The target was the disulfide bond reductase DsbH from Kordia.

Target sequence: MKFFTTLVFSVFLLCNLHAQKEGKHVKTDSHNLRWYLDYQKAKKVSTELEKPMLLFFTGSDWCGACIELEKNYFSKSAFIKLAEKFVLVELDFPRNEKILRKDYIDDYMMLRKKYNAKGFPTVILLDDLGNVIGRVSGYRGKNTKRIYTNLIKAALEAIL

Starting nanobody, numbered sequentially along the chain: QVKLQESGGGLVQPGESLTLSCAVSVRRFSKKNLGWYRQAPGKQREMVASINSDGTTKYLDSVKGRFTVSRDNTKNTVKLQMNSLKPEDTAIYYCNAFLRADGYSSNYWGQGTQVTVSS

Backbone model:
């Protein structure tokens, strides 16, 4: 009986930490990666930590390839281990206005134009100075893990 | 590329002094917080001394008054002056540079230098 009470308190503490991470500026995904929604805050953190950024251009409610990329690659340990080395930013362009991030969409549109992210998904890798150190677009089927992982590793090695 | 290289370790008698030095090849050295950690066999690595980018220092209680950390932003070095050395100071000493933001930290480590104080 006392172990159930302790477990309940542990869950409560995790929920509190989870709620803080899912605030207005940042969300935590189901694999404990933090995705910044606020690009300006992410850029400041990247500069202050001297840590590269990963920009993920997506359409959460319409982009089938984006959903496949998240399901089949972003959820896997190969990505998660590499993603921990980045300040992650989700730039969502939904069709449903009820889920549109109105406070951030102007920044998202500016970034889409700046990096010429015409197709989704697009992943742009930036160093902490804002220089592009890699880009990859699309879901590549069975080649997705190899193509994305090799690009991300090469980008990280180039800035070491 | 980032590189931290310690020097100045060695074998000494109790009561003697050593100066450890670390050459820190990093961008924006003056913005880094710097530290010295040590690890004795079978023990966890522990902070010995730190000096922040603003010059604020902190010390492990057991070394206060004997050890002094300093930084030179012109030469990109951090030093640890170790006076009145005791056998319990025997450890591998590691140079550290770090940054903090938004609850996270970035850390850079040297490979360490051995300090041995004979009993």
């Amino acid at each position: 009986m006392k172990f159930f009470t302790t477990l309940v308190f542990s869950v409560f503490l995790l929920c509190n930490l989870h709620a803080q991470k899912e605030g207005k500026h940042v969300k935590t995904d189901s694999h404990n990666l933090r995705w910044y929604l606020d690009y300006q805050k992410a850029k400041k953190v990247s500069t202050e930590l001297e840590k590269p950024m990963l920009l993920f251009f997506t359409g959460s409610d319409w982009c089938g390839a984006c959903i496949e990329l998240e399901k089949n690659y972003f959820s896997k340990s190969a990505f998660i281990k590499l993603a921990e080395k980045f300040v992650l930013v989700e730039l969502d362009f939904p069709r449903n206005e009820k889920i549109l991030r109105k406070d951030y969409i102007d920044d998202y549109m500016m970034l889409r134009k700046k990096y010429n992210a015409k197709g989704f998904p697009t992943v742009i890798l930036l160093d902490d100075l804002g220089n592009v150190i890699g880009r990859v677009s699309g879901y590549r089927g069975k080649n997705t893990k190899r193509i994305y992982t090799n690009l991300i590793k090469a980008a990280l090695e180039a800035i070491l | 590329q980032v590189k931290l290289q310690e020097s100045g370790g060695g074998l000494v008698q109790p009561g003697e002094s050593l100066t450890l030095s670390c050459a820190v090849s990093v961008r924006r050295f003056s913005k880094k917080n710097l530290g010295w950690y040590r690890q004795a066999p079978g023990k966890q690595r522990e902070m010995v001394a730190s000096i922040n980018s603003d010059g604020t220092t902190k010390y492990l209680d057991s070394v206060k008054g004997r050890f002094t950390v300093s930084r030179d932003n012109t030469k990109n070095t951090v030093k640890l002056q170790m006076n009145s050395l005791k056998p319990e100071d025997t450890a591998i000493y590691y140079c550290n540079a770090f940054l903090r933001a938004d609850g996270y930290s970035s850390n850079y480590w040297g490979q360490g230098t051995q300090v041995t104080v004979s009993s």

All structures, and the binding outcomes drawn from them, were computed rather than measured.

Leu99Tyr, Ala101Arg and Tyr108Ala, when placed in the starting nanobody, shifted predicted binding unfavorably. In the parent, CDR3 residue Leu99 had rested against target Leu49 and Glu50, and Ala101 against target Val45 and Leu49, while Tyr108 only grazed target Glu50. The mutant could not be placed reliably, but a long, charged arginine may have suited the nonpolar Val45/Leu49 patch poorly. The parent was retained.

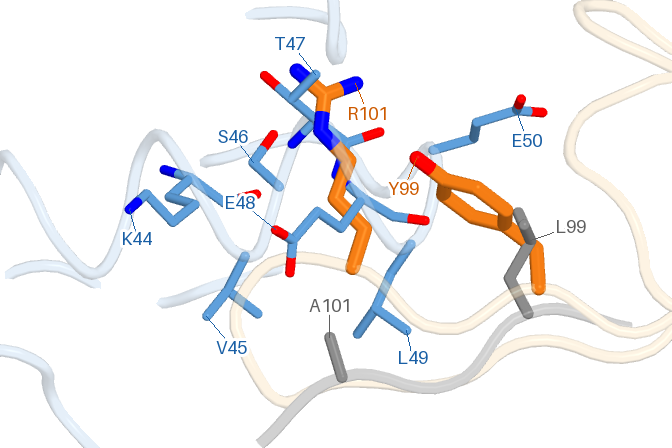
Leu99Tyr and Ala101Arg on the parent's pose, with old side chains gray, new ones orange, and target residues, including Val45, Leu49 and Glu50, blue. Here and below, any dashes link polar atoms that lie close in one sampled model; the text goes by what most predictions agree on, which may be fewer bonds.

The Arg27Lys, Lys32His and Asp102Glu replacements greatly reduced predicted affinity. In CDR1, Arg27 and Lys32 had formed salt bridges with target Asp128 and Glu50, respectively. Asp102 in CDR3 had paired with target Arg34 and Lys41 and hydrogen-bonded to target Tyr36. No dependable pose emerged. Histidine is mostly uncharged, and the other replacements kept their charge but altered its reach, so any of these pairings could have suffered.

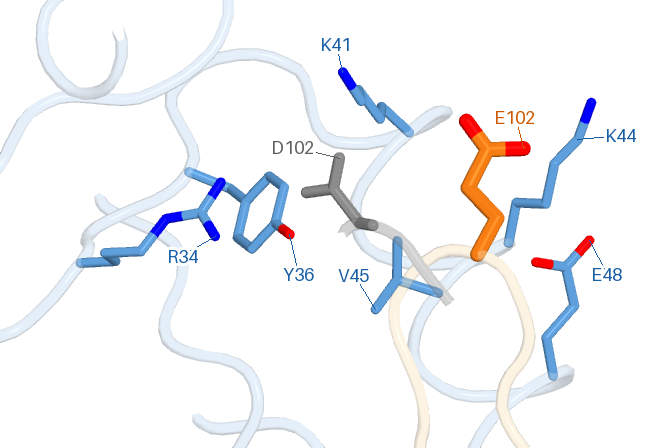
Asp102Glu on the parent's pose, near target Arg34, Tyr36 and Lys41.

Leu99Gly, Ser105Tyr and Tyr108Pro were predicted to disfavor complex formation strongly. Glycine removed the side chain that had covered target Leu49, whereas binder Ser105 and Tyr108 had made only marginal contact. The binding mode was unresolved, although glycine and proline might also have changed the shape of CDR3.

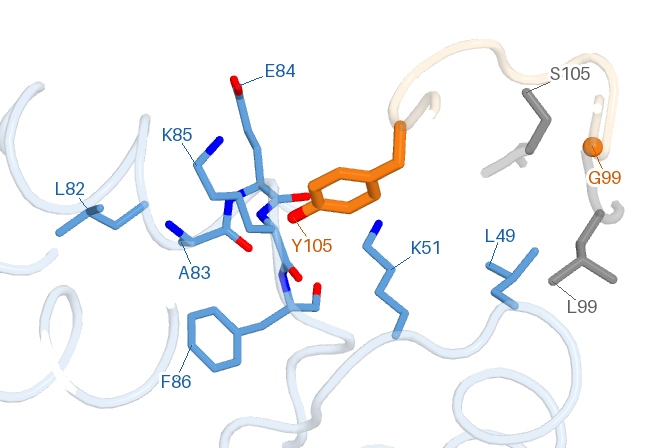
Ser105Tyr and Leu99Gly on the parent's pose, with target Leu49, Lys51 and Lys85.

Introducing Arg28Lys, Asp102Ser and Tyr104Phe shifted modelled binding sharply for the worse. Binder Arg28 had formed a salt bridge with target Glu50, while Asp102 and Tyr104 had both engaged target Arg34. The new contacts were uncertain, but serine lacks the charge and phenylalanine the hydroxyl that could complement that arginine.

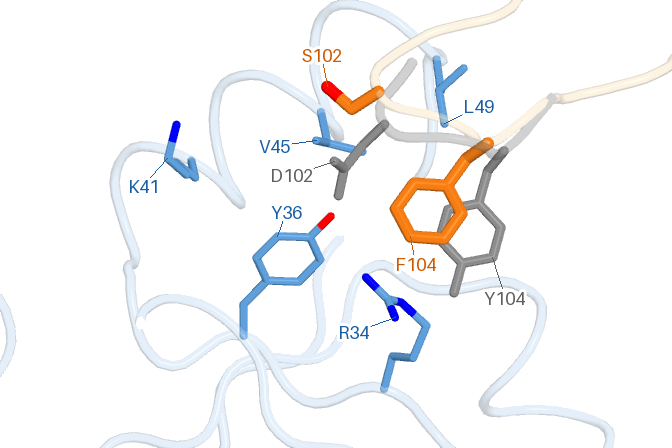
Asp102Ser and Tyr104Phe beside target Arg34, Tyr36 and Lys41.

The Leu99Arg, Ala101Val and Tyr104Val replacements enhanced predicted affinity, and this mutant became the parent. Arg99 kept contact with target Leu49 and added a salt bridge to target Glu48 and a hydrogen bond to its backbone. Val101 lay against the same leucine. Val104 gave up the tyrosine's contacts with target Arg34 and nestled among target Tyr36, Val45, Leu49 and Lys51.

Elsewhere, binder Gln1 gained contact with target Ile159 and Arg27 with target Glu50, while Arg28 lost its salt bridge and Asp102 its contact with target Val45. Charge pairing and compact nonpolar packing plausibly both helped, although no replacement was tested alone.

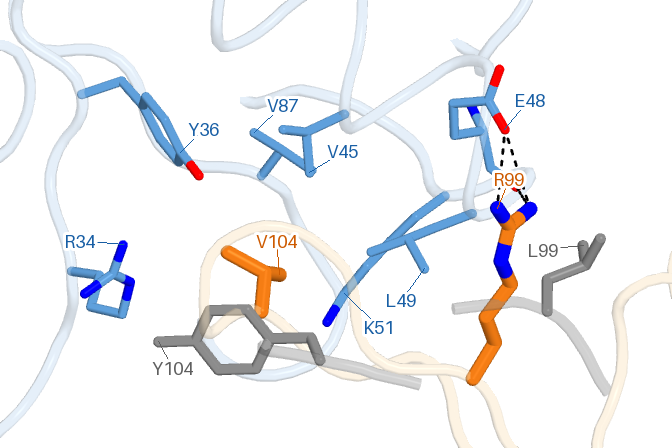
Tyr104Val and Leu99Arg with target Tyr36, Val45, Glu48, Leu49 and Lys51.

Val26His, Arg99Asn and Asp102Arg were expected to impede complex formation severely. Binder Val26 had been peripheral, but Asn99 removed the charge facing target Glu48, and Arg102 reversed the charge of a residue that had engaged target His25, Arg34 and Tyr36. Repulsion from Arg34 was plausible, though no trustworthy pose was available to show it.

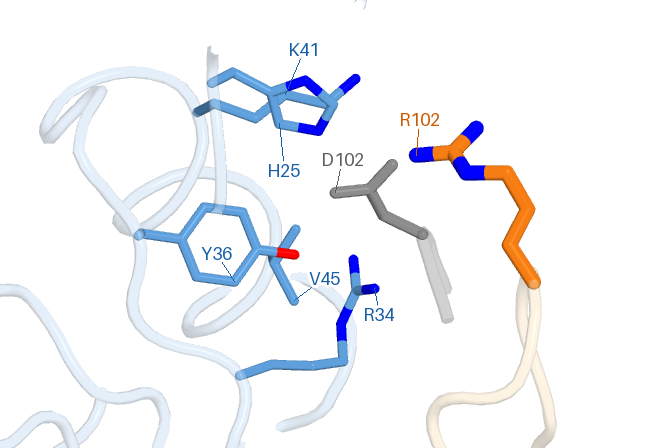
Asp102Arg on the parent's pose, near target His25, Arg34 and Tyr36.

Arg27Tyr, Asp102Asn and Gly103Met, when placed in the parent, caused a large unfavorable shift in predicted binding. Tyr27 could not preserve the salt bridge to target Asp128, nor Asn102 the one to target Arg34. Methionine also added bulk where Gly103 had only brushed that arginine. The mutant's orientation remained uncertain.

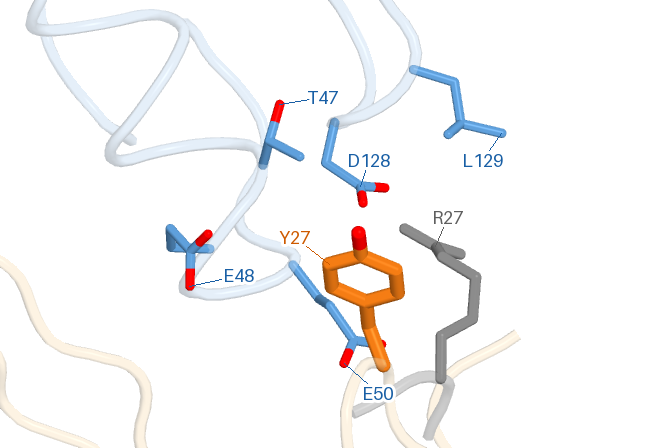
Arg27Tyr on the parent's pose, near target Glu50, Asp128 and Leu129.

The Arg27Lys, Ser105Val and Tyr108Gln replacements lowered computed affinity. Lys27 still paired with target Asp128 but no longer touched target Leu129, and Val105 preserved a backbone hydrogen bond to target Lys51. Gln108 lost the tyrosine's hydrogen bond to the backbone of target Glu50, and binder Arg28 also lost its contacts with that glutamate. A looser hold on this target loop may have explained the decline.

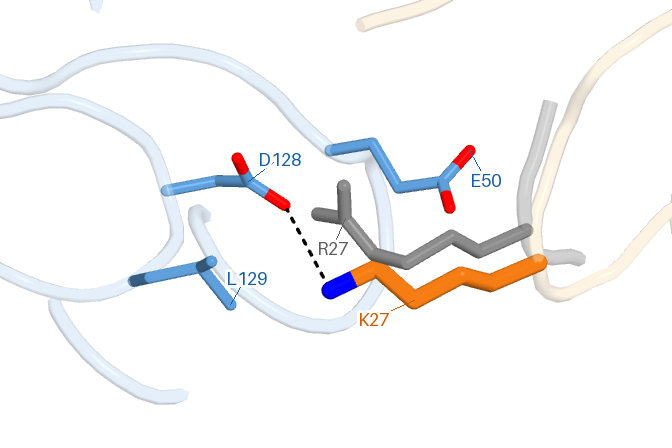
Arg27Lys beside target Glu50, Asp128 and Leu129.

Lys31Tyr, Lys32Arg and Val104Tyr strongly disfavored the modelled complex. Binder Lys31 had scarcely reached target Glu48, and Lys32 had paired with target Glu50. Tyrosine had been accommodated at position 104 in the starting design but may have fitted poorly where valine now sat. Without a reliable pose, the cause stayed open.

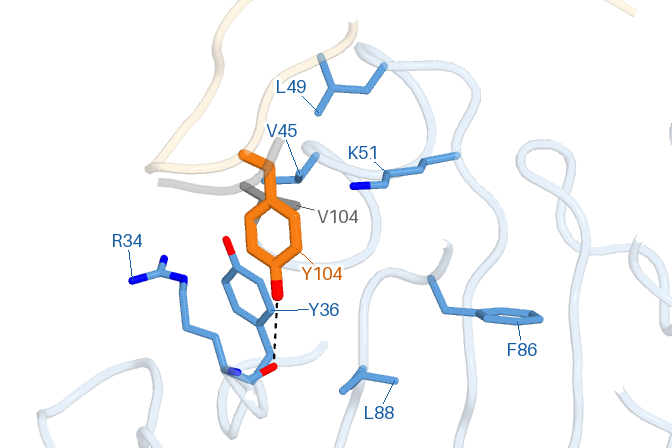
Val104Tyr among target Tyr36, Val45, Leu49 and Lys51.

Placing Arg27Lys, Asp102Pro and Tyr108Pro in the parent made predicted binding much worse, and no convincing arrangement was found. Proline has neither a polar side chain nor a backbone NH, so it probably disrupted the bonds from binder Asp102 to target His25, Arg34 and Tyr36, and from Tyr108 to target Glu50.

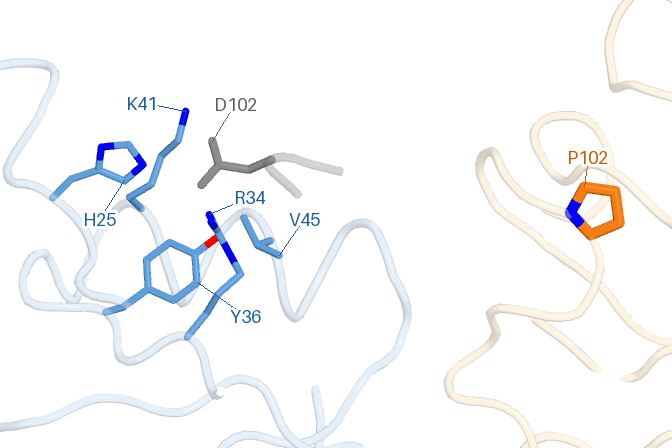
Asp102Pro on the parent's pose, near target His25, Arg34 and Tyr36.

The Lys32Trp, Ser105Ala and Ser106Ala replacements greatly enhanced predicted affinity and were carried forward as the new parent. Trp32 traded the salt bridge with target Glu50 for packing against target Leu49. Like the serines before them, Ala105 bonded through its backbone to target Lys51 and Ala106 touched target Leu49.

Binder Arg27 now paired with target Glu50 and hydrogen-bonded to the backbone of target Thr47, as Arg28 withdrew from both, and binder Val2 also met the glutamate. Fuller burial of the leucine, with the glutamate's charge still satisfied, may have produced the gain, but the tryptophan's share could not be separated from that of the alanines.

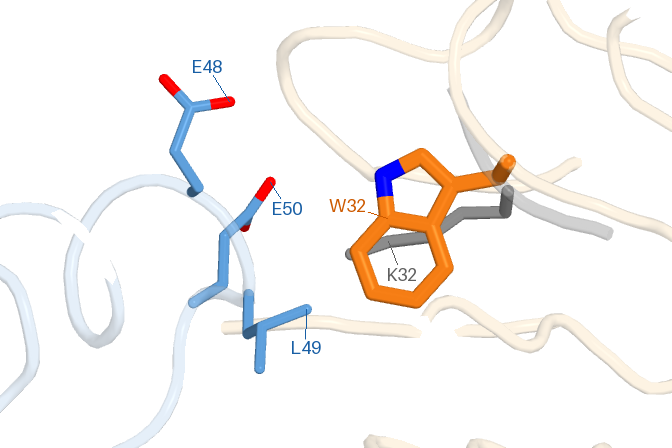
Lys32Trp beside target Glu48, Leu49 and Glu50.

Trp32Tyr, Lys58Asn and Val104Phe were predicted to hinder complex formation greatly. Tyrosine offered target Leu49 a smaller ring, and phenylalanine may have crowded the valine's site by target Val45. Lys58 in CDR2 had made no persistent target contact. The mutant's own contacts could not be assigned.

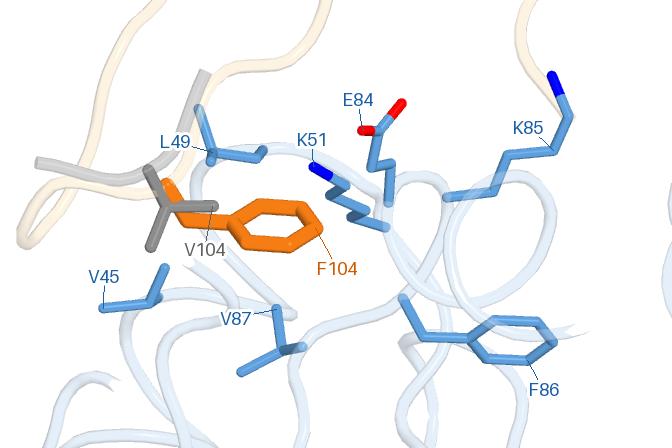
Val104Phe on the parent's pose, near target Val45, Leu49 and Lys51.

Arg99Met, Ala105Tyr and Ala106Leu, once in the parent, shifted computed binding very unfavorably and left the pose undefined. Methionine could not replace the salt bridge to target Glu48, and the larger side chains at binder positions 105 and 106 may have obstructed the close approach to target Leu49 and Lys51.

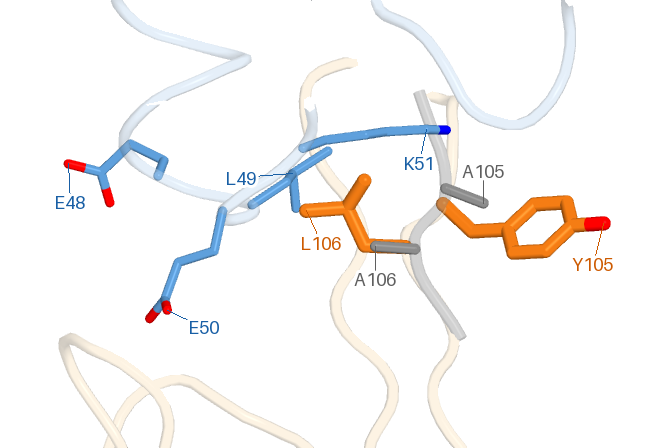
Ala106Leu and Ala105Tyr on the parent's pose, near target Leu49 and Lys51.

The Arg99Asp, Ala105Val and Ala106Ser replacements sharply reduced expected affinity. Asp99 still touched target Leu49 but lost the bonds to target Glu48, and binder Arg28 lost its own salt bridge to that residue. Val105 kept its backbone bond, Ser106 added a hydrogen bond to the backbone of target Leu49, and Asp102 exchanged its backbone bond to target Tyr36 for contact with target Lys41. Placing an acid near target Glu48 seemed the likeliest liability.

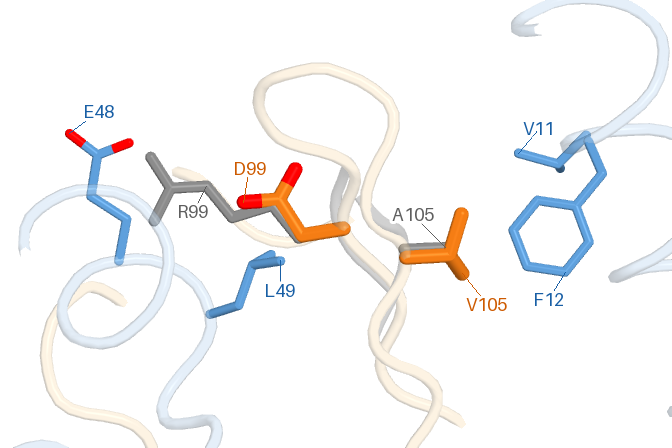
Arg99Asp and Ala105Val near target Glu48 and Leu49, with the parent laid onto the mutant's pose.

Arg100Lys, Val101Trp and Ala106Trp heavily disfavored complex formation in the prediction. Binder position 100 made little contact before or after. Trp101 extended its packing to target Glu48, and Trp106 to target Lys51 and Lys85. However, Asp102 lost its salt bridge to target Arg34, its hydrogen bond to target His25 and its backbone bond to target Tyr36, suggesting that the added bulk displaced a more valuable polar anchor.

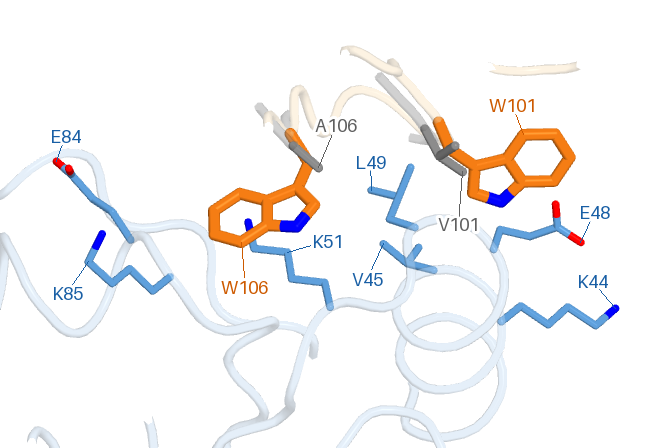
Val101Trp and Ala106Trp with target Val45, Glu48, Leu49, Lys51 and Lys85.

Asn52Ser, Arg100Glu and Val104Phe, when placed in the parent, substantially worsened predicted binding. Neither Ser52 nor Glu100 engaged the target consistently. Phe104 reached target Val87 but lost the valine's contact with target Tyr36, and Asp102 shed the same bonds as in the preceding mutant. The larger ring may have unsettled that anchor, although the charge reversal at binder position 100 could also have contributed.

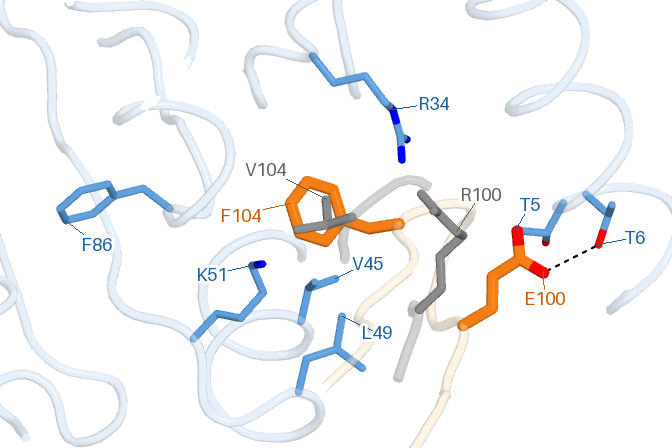
Val104Phe and Arg100Glu with target Arg34, Val45, Leu49 and Lys51.

The best design carried Lys32Trp, Leu99Arg, Ala101Val, Tyr104Val, Ser105Ala and Ser106Ala. It had a confidently modelled interface and was predicted to bind far better than the starting nanobody.

Final sequence: QVKLQESGGGLVQPGESLTLSCAVSVRRFSKWNLGWYRQAPGKQREMVASINSDGTTKYLDSVKGRFTVSRDNTKNTVKLQMNSLKPEDTAIYYCNAFRRVDGVAANYWGQGTQVTVSS

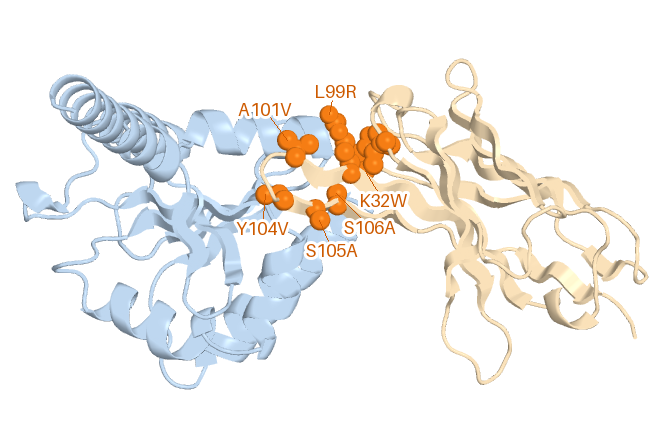
The whole final complex, with the target pale blue, the binder pale orange and side chains that differ from the start as orange spheres.

Overall, the predictions favored a binder that covered the helical Val45/Leu49 patch of the target with nonpolar side chains: tryptophan at 32, compact valines at 101 and 104, and alanine at 106. Around this patch, they favored arginines at binder positions 27, 28 and 99 facing target Glu48, Glu50 and Asp128, and aspartate at 102 engaging target His25, Arg34 and Tyr36. A small residue at 105 and tyrosine at 108 supplied hydrogen bonds along target Leu49 to Lys51.

Because replacements came in groups, these individual preferences remained inferences. The predictions argued against replacing binder Arg27, Arg99, Asp102 or Tyr108, and against bulky side chains at 101 or 103 to 106, where added packing could come at the expense of the Asp102 bonds.